A nanobody against a bacterial RelE/StbE-family toxin

The nanobody covered a largely hydrophobic helical face of its target, a RelE/StbE-family mRNA interferase toxin, along with the edge of the neighbouring sheet. Every structure and effect on binding described here was computed rather than measured.

Target sequence: MFTLVVPDQFLKTANKFFNRHPDLISQLIKIIEILINDPLHPSLQLHSLKGKFKGLSAIRLAYKYRITIIMQIEKKEITLIDIGSHNNIYR

Starting nanobody: QVQLVESGGGLVQAGGSLRLSCAASGFTSRIFIMRWYRQAPGKEREWVAAILPTFNFTYYADSVKGRFTISRDNAKNTVYLQMNSLKPEDTAVYYCNVLLPDAGGRLESYWGQGTQVTVSA

A model of the two together, with the target as the first chain:
């Protein structure tokens, strides 16, 4: 079982995102449950980021949208960092 | 100390209604998600409804859409589940669950002890 860490900055960013995309909030709920139980579940499409984002990973929220995370397997912690479009979240 | 107390369960005939309450206390942080789950005899616990106060959003399992309504009283940290058009298949122990952040933002899950709902034919 993993513990989610939801920093205030992520909540602020997510609130702005879901004001624009209220239909995706139900998907966030599903992702939270999957992350806690099995962060390697194929539906998440977990992958490591490269370059200046090395040390971060991304998971799929929807076709065009991703959530950026830090996964600390030894601590069993997943920190939610950012949420946005695929093209914008990696800048 | 976080406490969740469910109430409002009971025995009702098919087609009837019940209103469940979940009173949450013992914390100062904001609730990230508050959820209702249920567990029927011989089955796994299943999710029923959720409310996400930060996003002012409610969400339902397909099996209860149109019949159940989750709501909250902002002043009391109390969440309600209004259950209408009840069916024998809704018979279960209903559990309240909350996810609360600690000071570091770590979400912790808390469960109530459940309230029995029995729907007779």
């Amino acid at each position: 079982m993993f513990t989610l860490v939801v920093p205030d900055q992520f909540l602020k960013t997510a609130n702005k995102f879901f004001n624009r995309h209220p239909d995706l909030i139900s998907q966030l709920i599903k992702i939270i449950e999957i992350l806690i139980n099995d962060p390697l579940h194929p539906s998440l499409q977990l992958h490591s980021l490269k370059g200046k984002f090395k040390g971060l990973s991304a998971i799929r929220l929807a076709y065009k949208y991703r959530i950026t995370i830090i996964m600390q397997i030894e601590k069993k912690e997943i920190t939610l960092i950012d949420i946005g479009s695929h093209n914008n979240i990696y800048r | 100390q976080v406490q969740l107390v469910e109430s409002g369960g009971g025995l009702v005939q098919a087609g009837g209604s019940l209103r469940l309450s979940c009173a949450a206390s013992g914390f100062t942080s904001r609730i990230f998600i508050m959820r209702w789950y249920r567990q029927a005899p011989g089955k796994e616990r299943e999710w029923v409804a959720a409310i996400l106060p930060t996003f002012n959003f409610t969400y339902y399992a397909d099996s209860v859409k149109g019949r159940f309504t989750i709501s909250r009283d902002n002043a009391k940290n109390t969440v309600y589940l209004q259950m209408n058009s009840l069916k024998p298949e809704d018979t279960a122990v209903y559990y309240c669950n909350v996810l609360l952040p600690d000071a570091g933002g770590r979400l912790e899950s808390y469960w109530g002890q459940g309230t029995q709902v029995t729907v007779s034919a």

Residues are numbered sequentially along each chain, not by an antibody scheme. At the start, the binder's CDR1 and CDR2 lay against the target's helices, while CDR3 ran along the strand containing target Leu4. Each design was compared with the baseline, the best design up to that point.

1. Against the target, R35E/Y59W made for a worse predicted binder. Binder Arg35 in CDR1 had formed a salt bridge with target Glu33, and Tyr59 in CDR2 had rested on target Ser26 and Ile29. The variant could not be placed reliably. Charge repulsion or the bulkier ring might have been responsible, but the two were not separated.

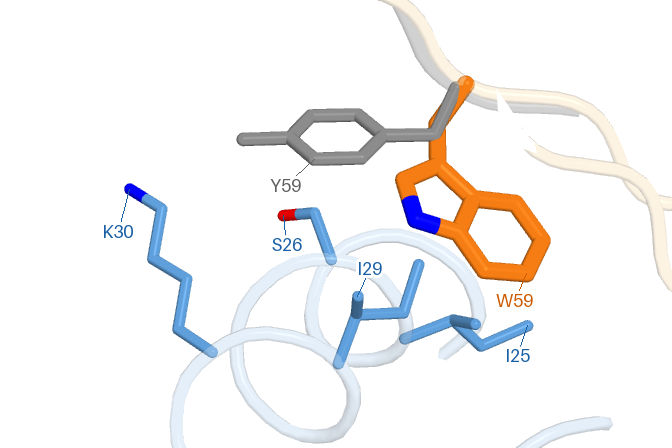
Y59W, laid onto the earlier design's pose near target Ile25, Ser26, Ile29 and Lys30, with the old side chain gray, the new one orange and target residues blue. The close-ups each come from a single predicted structure, whose polar contacts are dashed; the text follows the consensus of the predictions, so the two can differ.

2. In complex with the target, L52K was predicted to reduce affinity sharply. Binder Leu52 in CDR2 had lain against target Ile29, and with lysine no dependable binding mode emerged. Burying a charge on this hydrophobic surface was probably too costly.

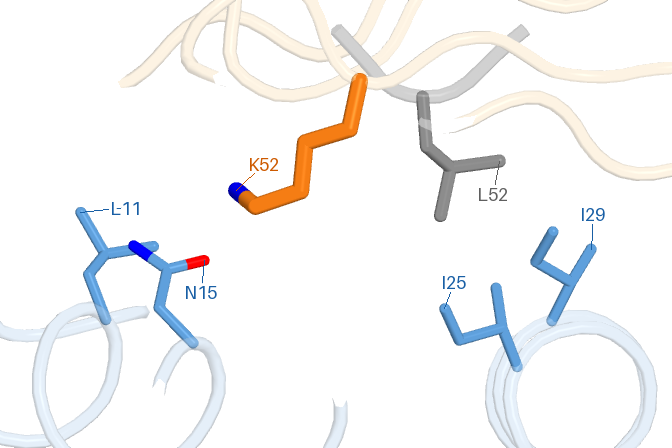
L52K with target Leu11, Asn15, Ile25 and Ile29.

3. For the L100A variant, predicted binding deteriorated. Binder Leu100 in CDR3 had made no lasting contact with the target, yet the alanine variant's placement was uncertain. The contacts did not explain this, although the leucine may have supported the loop's shape.

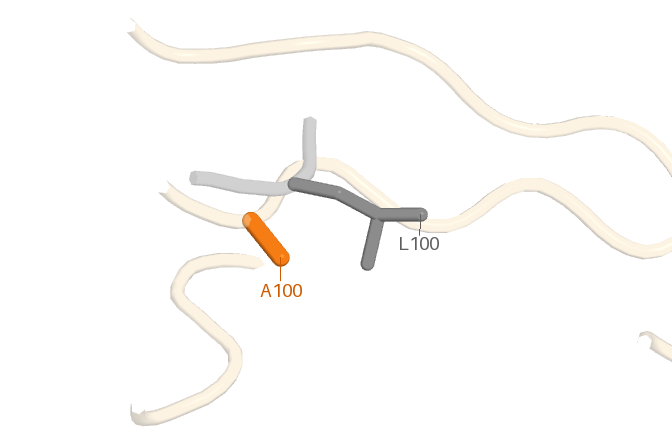
L100A, with no target residue close enough to be drawn.

4. Once R30D was made, the modelled interaction remained about as strong as in the baseline. Binder Arg30 in CDR1 had formed a salt bridge with target Asp8, whereas aspartate kept no stable contact. The bridge apparently contributed little, as is common when water competes for both charges.

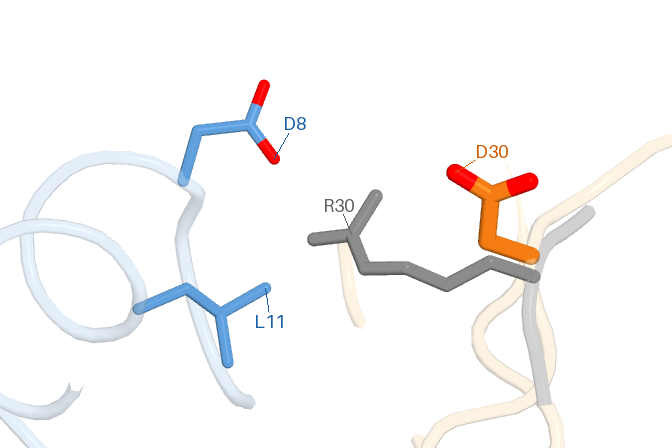
R30D with target Asp8 and Leu11.

5. With G104D, predicted binding stayed put. Binder residue 104 in CDR3 only grazed target Val5, whether as glycine or aspartate, suggesting that the added side chain had little to do with the interface.

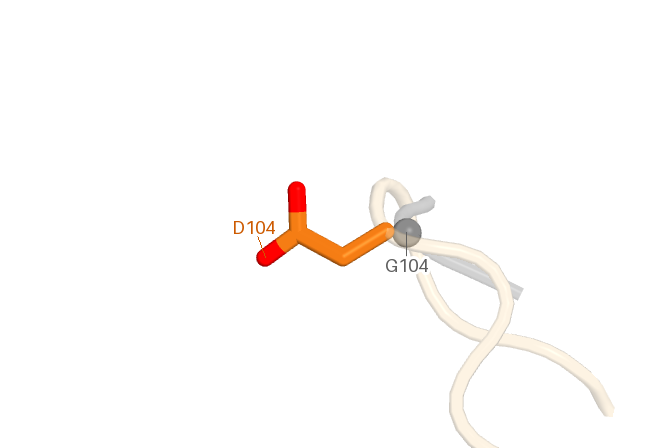
G104D, with no target residue near enough to be shown.

6. Where Y59H/R106Q was made, the binder's predicted affinity slipped. Binder Tyr59 had contacted target Ser26 and Ile29. Arg106 in CDR3 had lain against target Thr3 and Glu77, hydrogen bonding to the first and forming a salt bridge with the second. Glutamine cannot supply that charge, but the variant had no trustworthy pose, and this design alone could not apportion the loss.

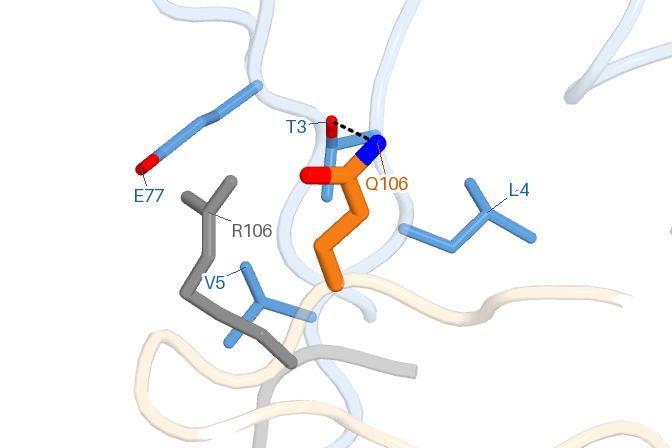
R106Q with target Thr3, Leu4, Val5 and Glu77.

7. F55S made for a worse binder in the prediction. The ring of binder Phe55 in CDR2 had nestled among target Ala14, Asn15, Phe18 and Leu28. With serine the complex was no longer clearly defined, presumably because a small polar side chain left this mostly nonpolar pocket unfilled.

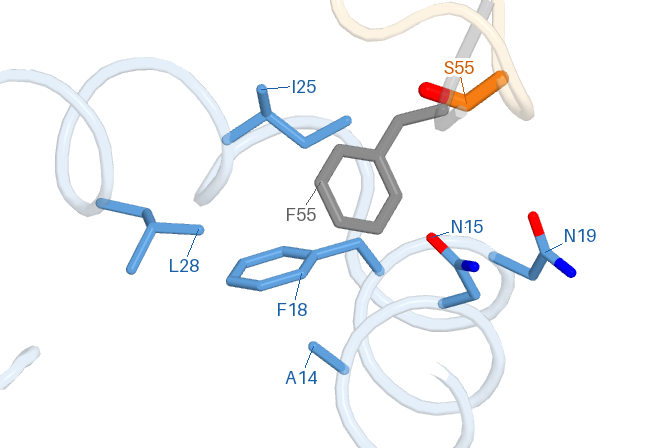
F55S with target Ala14, Asn15, Phe18, Asn19, Ile25 and Leu28.

8. F57Y was computed to be an affinity-enhancing change. Binder Phe57 in CDR2 had touched target Ile25, and tyrosine reached Ile29 as well. No hydrogen bond to the target appeared, so the gain may have come from a better fit or a more polar side chain at this spot. F57Y entered the baseline.

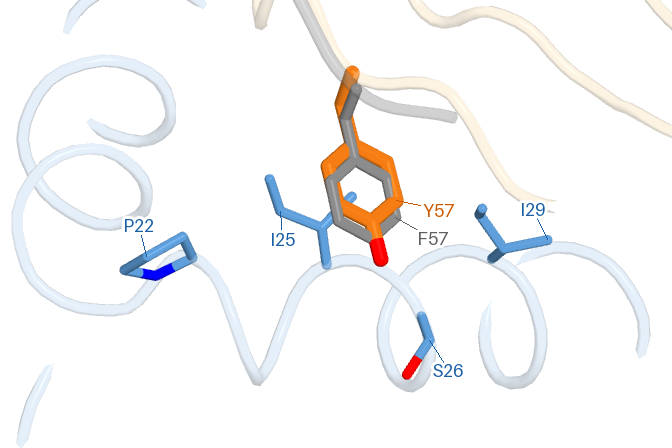
F57Y with target Pro22, Ile25, Ser26 and Ile29.

9. For G104V/G105D, predicted binding persisted essentially unchanged. Binder Val104 brushed target Val5, as glycine had. Asp105 retained the backbone hydrogen bond to target Val6 and added contact with Val6 and Pro7, but brought its negative charge near target Asp8. These effects may have cancelled, and neither substitution was kept.

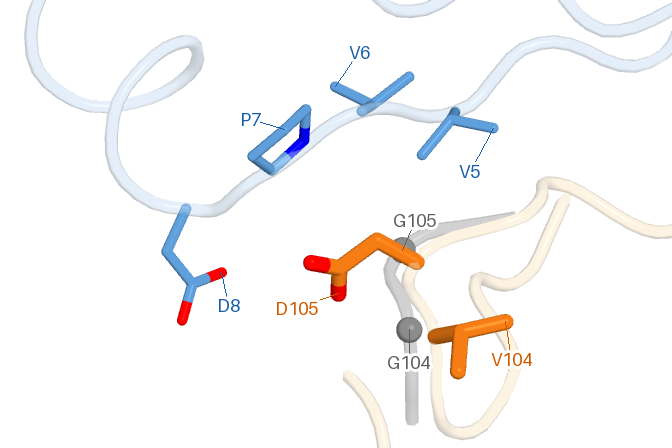
G104V/G105D with target Val5, Val6, Pro7 and Asp8.

10. Once L52V was made, the computed interaction was roughly preserved. The binder's shorter valine only just reached target Ile29, which leucine had pressed against. Set beside L52K, this suggested that staying nonpolar mattered more than close contact. The baseline kept leucine.

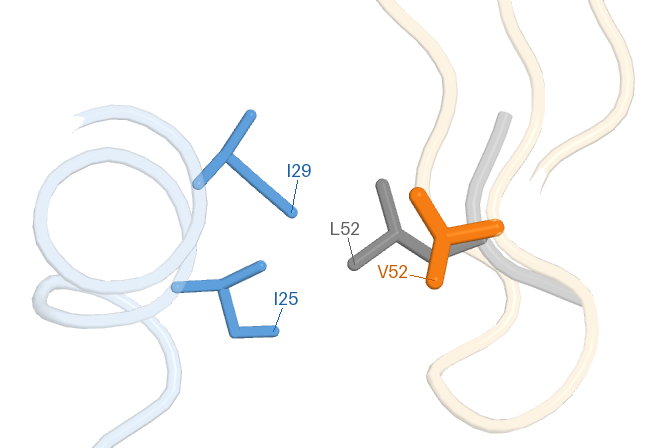
L52V with target Ile25 and Ile29.

11. With Y57F/A103G, predicted binding went down. Binder Phe57 retained tyrosine's contacts with target Ile25 and Ile29 and added Ser26, while CDR3 residue 103 had no persistent contact in either form. Lost contacts therefore did not explain the decline. It was consistent with undoing design 8, though glycine could also have loosened CDR3.

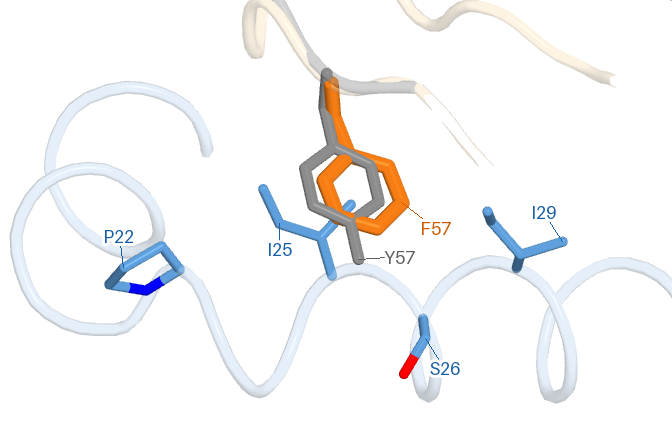
Y57F with target Pro22, Ile25, Ser26 and Ile29.

12. Where Y59H was made alone, predicted affinity held about level. Histidine leaned on target Ile29 as binder Tyr59 had, although Arg106 lost its hydrogen bond to target Thr3. This pointed to R106Q as the likelier cause of the loss in design 6, albeit on a different baseline. Tyr59 stayed.

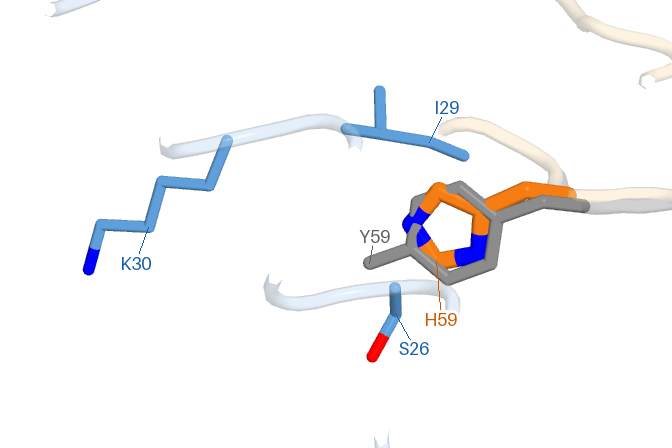
Y59H with target Ser26, Ile29 and Lys30.

13. Against the target, F32W made for a poorer predicted binder. In the baseline, binder Phe32 in CDR1 sat against target Val6, Leu11 and Ile32. Tryptophan kept Val6 and Leu11 but lost Ile32, while binder Arg30 gained contact with Leu11. The larger ring probably could not settle as well into this hydrophobic patch.

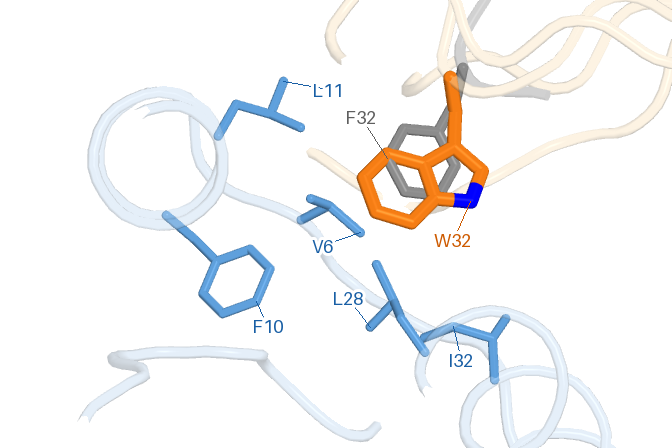
F32W with target Val6, Phe10, Leu11, Leu28 and Ile32.

14. Together, I33L/F55W enhanced the modelled affinity. Binder residue 33 in CDR1 had no steady hold on the target before or after. Trp55 occupied the pocket of target Ala14, Phe18 and Leu28, extended to Ile25 and hydrogen bonded to Asn15. A larger ring bearing a hydrogen-bond donor plausibly suited that pocket, but an indirect effect of I33L could not be excluded. Both joined the baseline.

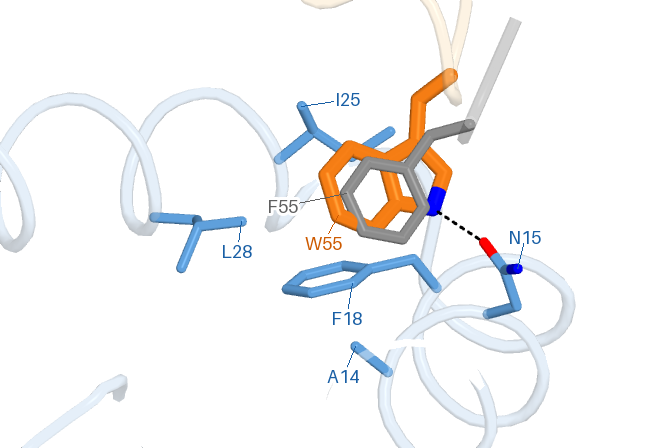
F55W with target Ala14, Asn15, Phe18, Ile25 and Leu28.

15. For F32S/L52I, predicted binding deteriorated severely, and the variant found no convincing position on the target. Binder Phe32 had covered target Val6, Leu11 and Ile32, and Leu52 had met Ile29. Since valine was tolerated at 52, losing the aromatic ring seemed the likelier cause, though neither substitution was tried alone.

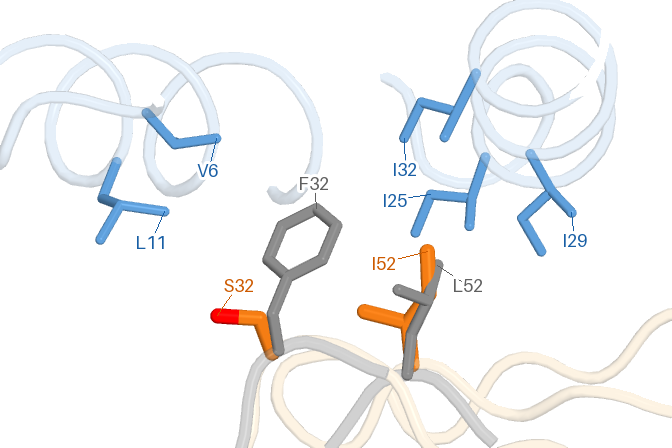
F32S/L52I with target Val6, Leu11, Ile25, Ile29 and Ile32.

16. Once Y57T was made, the predicted interaction was greatly strengthened. Binder Tyr57 had by then spanned target Ile25, Ser26 and Ile29, and threonine kept only Ile25 and Ser26. Elsewhere, binder Leu52 gained target Leu28 and Tyr59 gained Lys30, while Phe32 lost Leu11. The compact side chain may have let CDR2 sit closer to the helix. Both gains at 57 also fitted a preference for a hydroxyl group. This became the baseline.

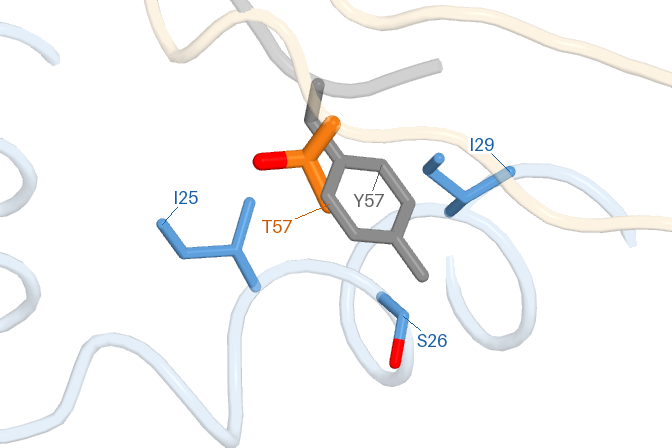
Y57T with target Ile25, Ser26 and Ile29.

17. With R106E, predicted binding went down steeply. Glutamate still lay against target Thr3 and Val5, but lost binder Arg106's hydrogen bond to Thr3 and replaced its salt bridge to Glu77 with a like-charge pairing. Since design 12 had shed that hydrogen bond at little cost, the charge reversal was the probable cause.

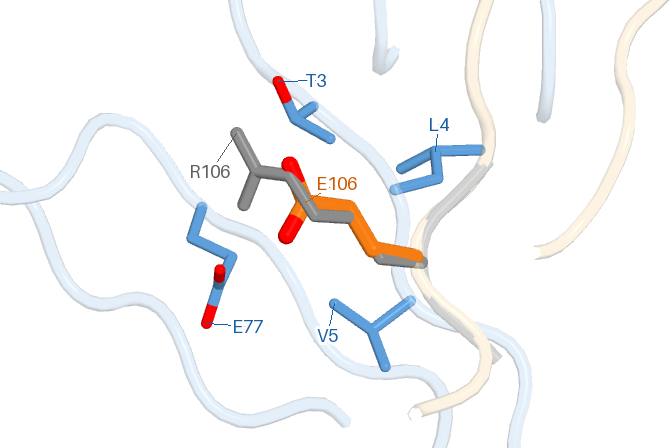
R106E with target Thr3, Leu4, Val5 and Glu77.

The best overall was design 16, carrying I33L/F55W/F57T relative to the start. It had a confidently modelled interface and was predicted to bind far better than the starting nanobody.

Final nanobody: QVQLVESGGGLVQAGGSLRLSCAASGFTSRIFLMRWYRQAPGKEREWVAAILPTWNTTYYADSVKGRFTISRDNAKNTVYLQMNSLKPEDTAVYYCNVLLPDAGGRLESYWGQGTQVTVSA

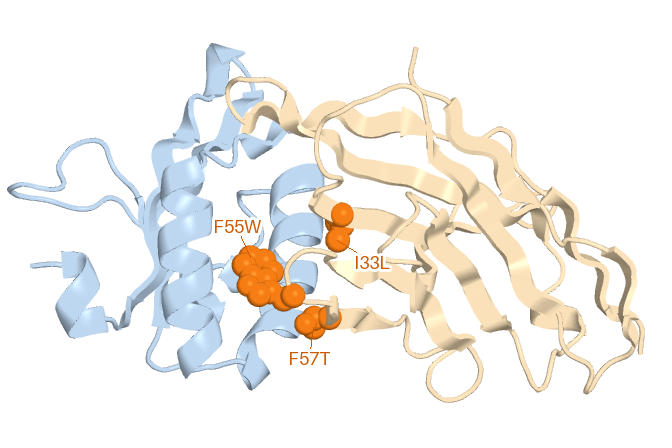
The whole final complex, with the target pale blue, the binder pale orange and side chains that differ from the start as orange spheres.

On the target's helical face, the predictions favored phenylalanine at binder position 32 against target Val6 and Ile32, and a nonpolar residue at 52 near Ile29. They favored a large aromatic at 55 in the pocket by target Phe18, with tryptophan (tested only alongside I33L) also bonding to Asn15. At binder 57, compact, polar threonine did better than either aromatic, while 59 accepted tyrosine or histidine.

Along the sheet, the favored design paired the backbone of binder Gly105 and Leu107 with target Val6 and Leu4, and placed Arg106 opposite target Glu77. It also kept binder Arg35 facing target Glu33, though that pair was never tested alone. Binder positions 30, 104 and 105 tolerated the changes tried. The predictions argued against lysine at 52, an acid at 106, serine at 55, tryptophan and probably serine at 32, and trimming Leu100, even though it made no lasting contact with the target.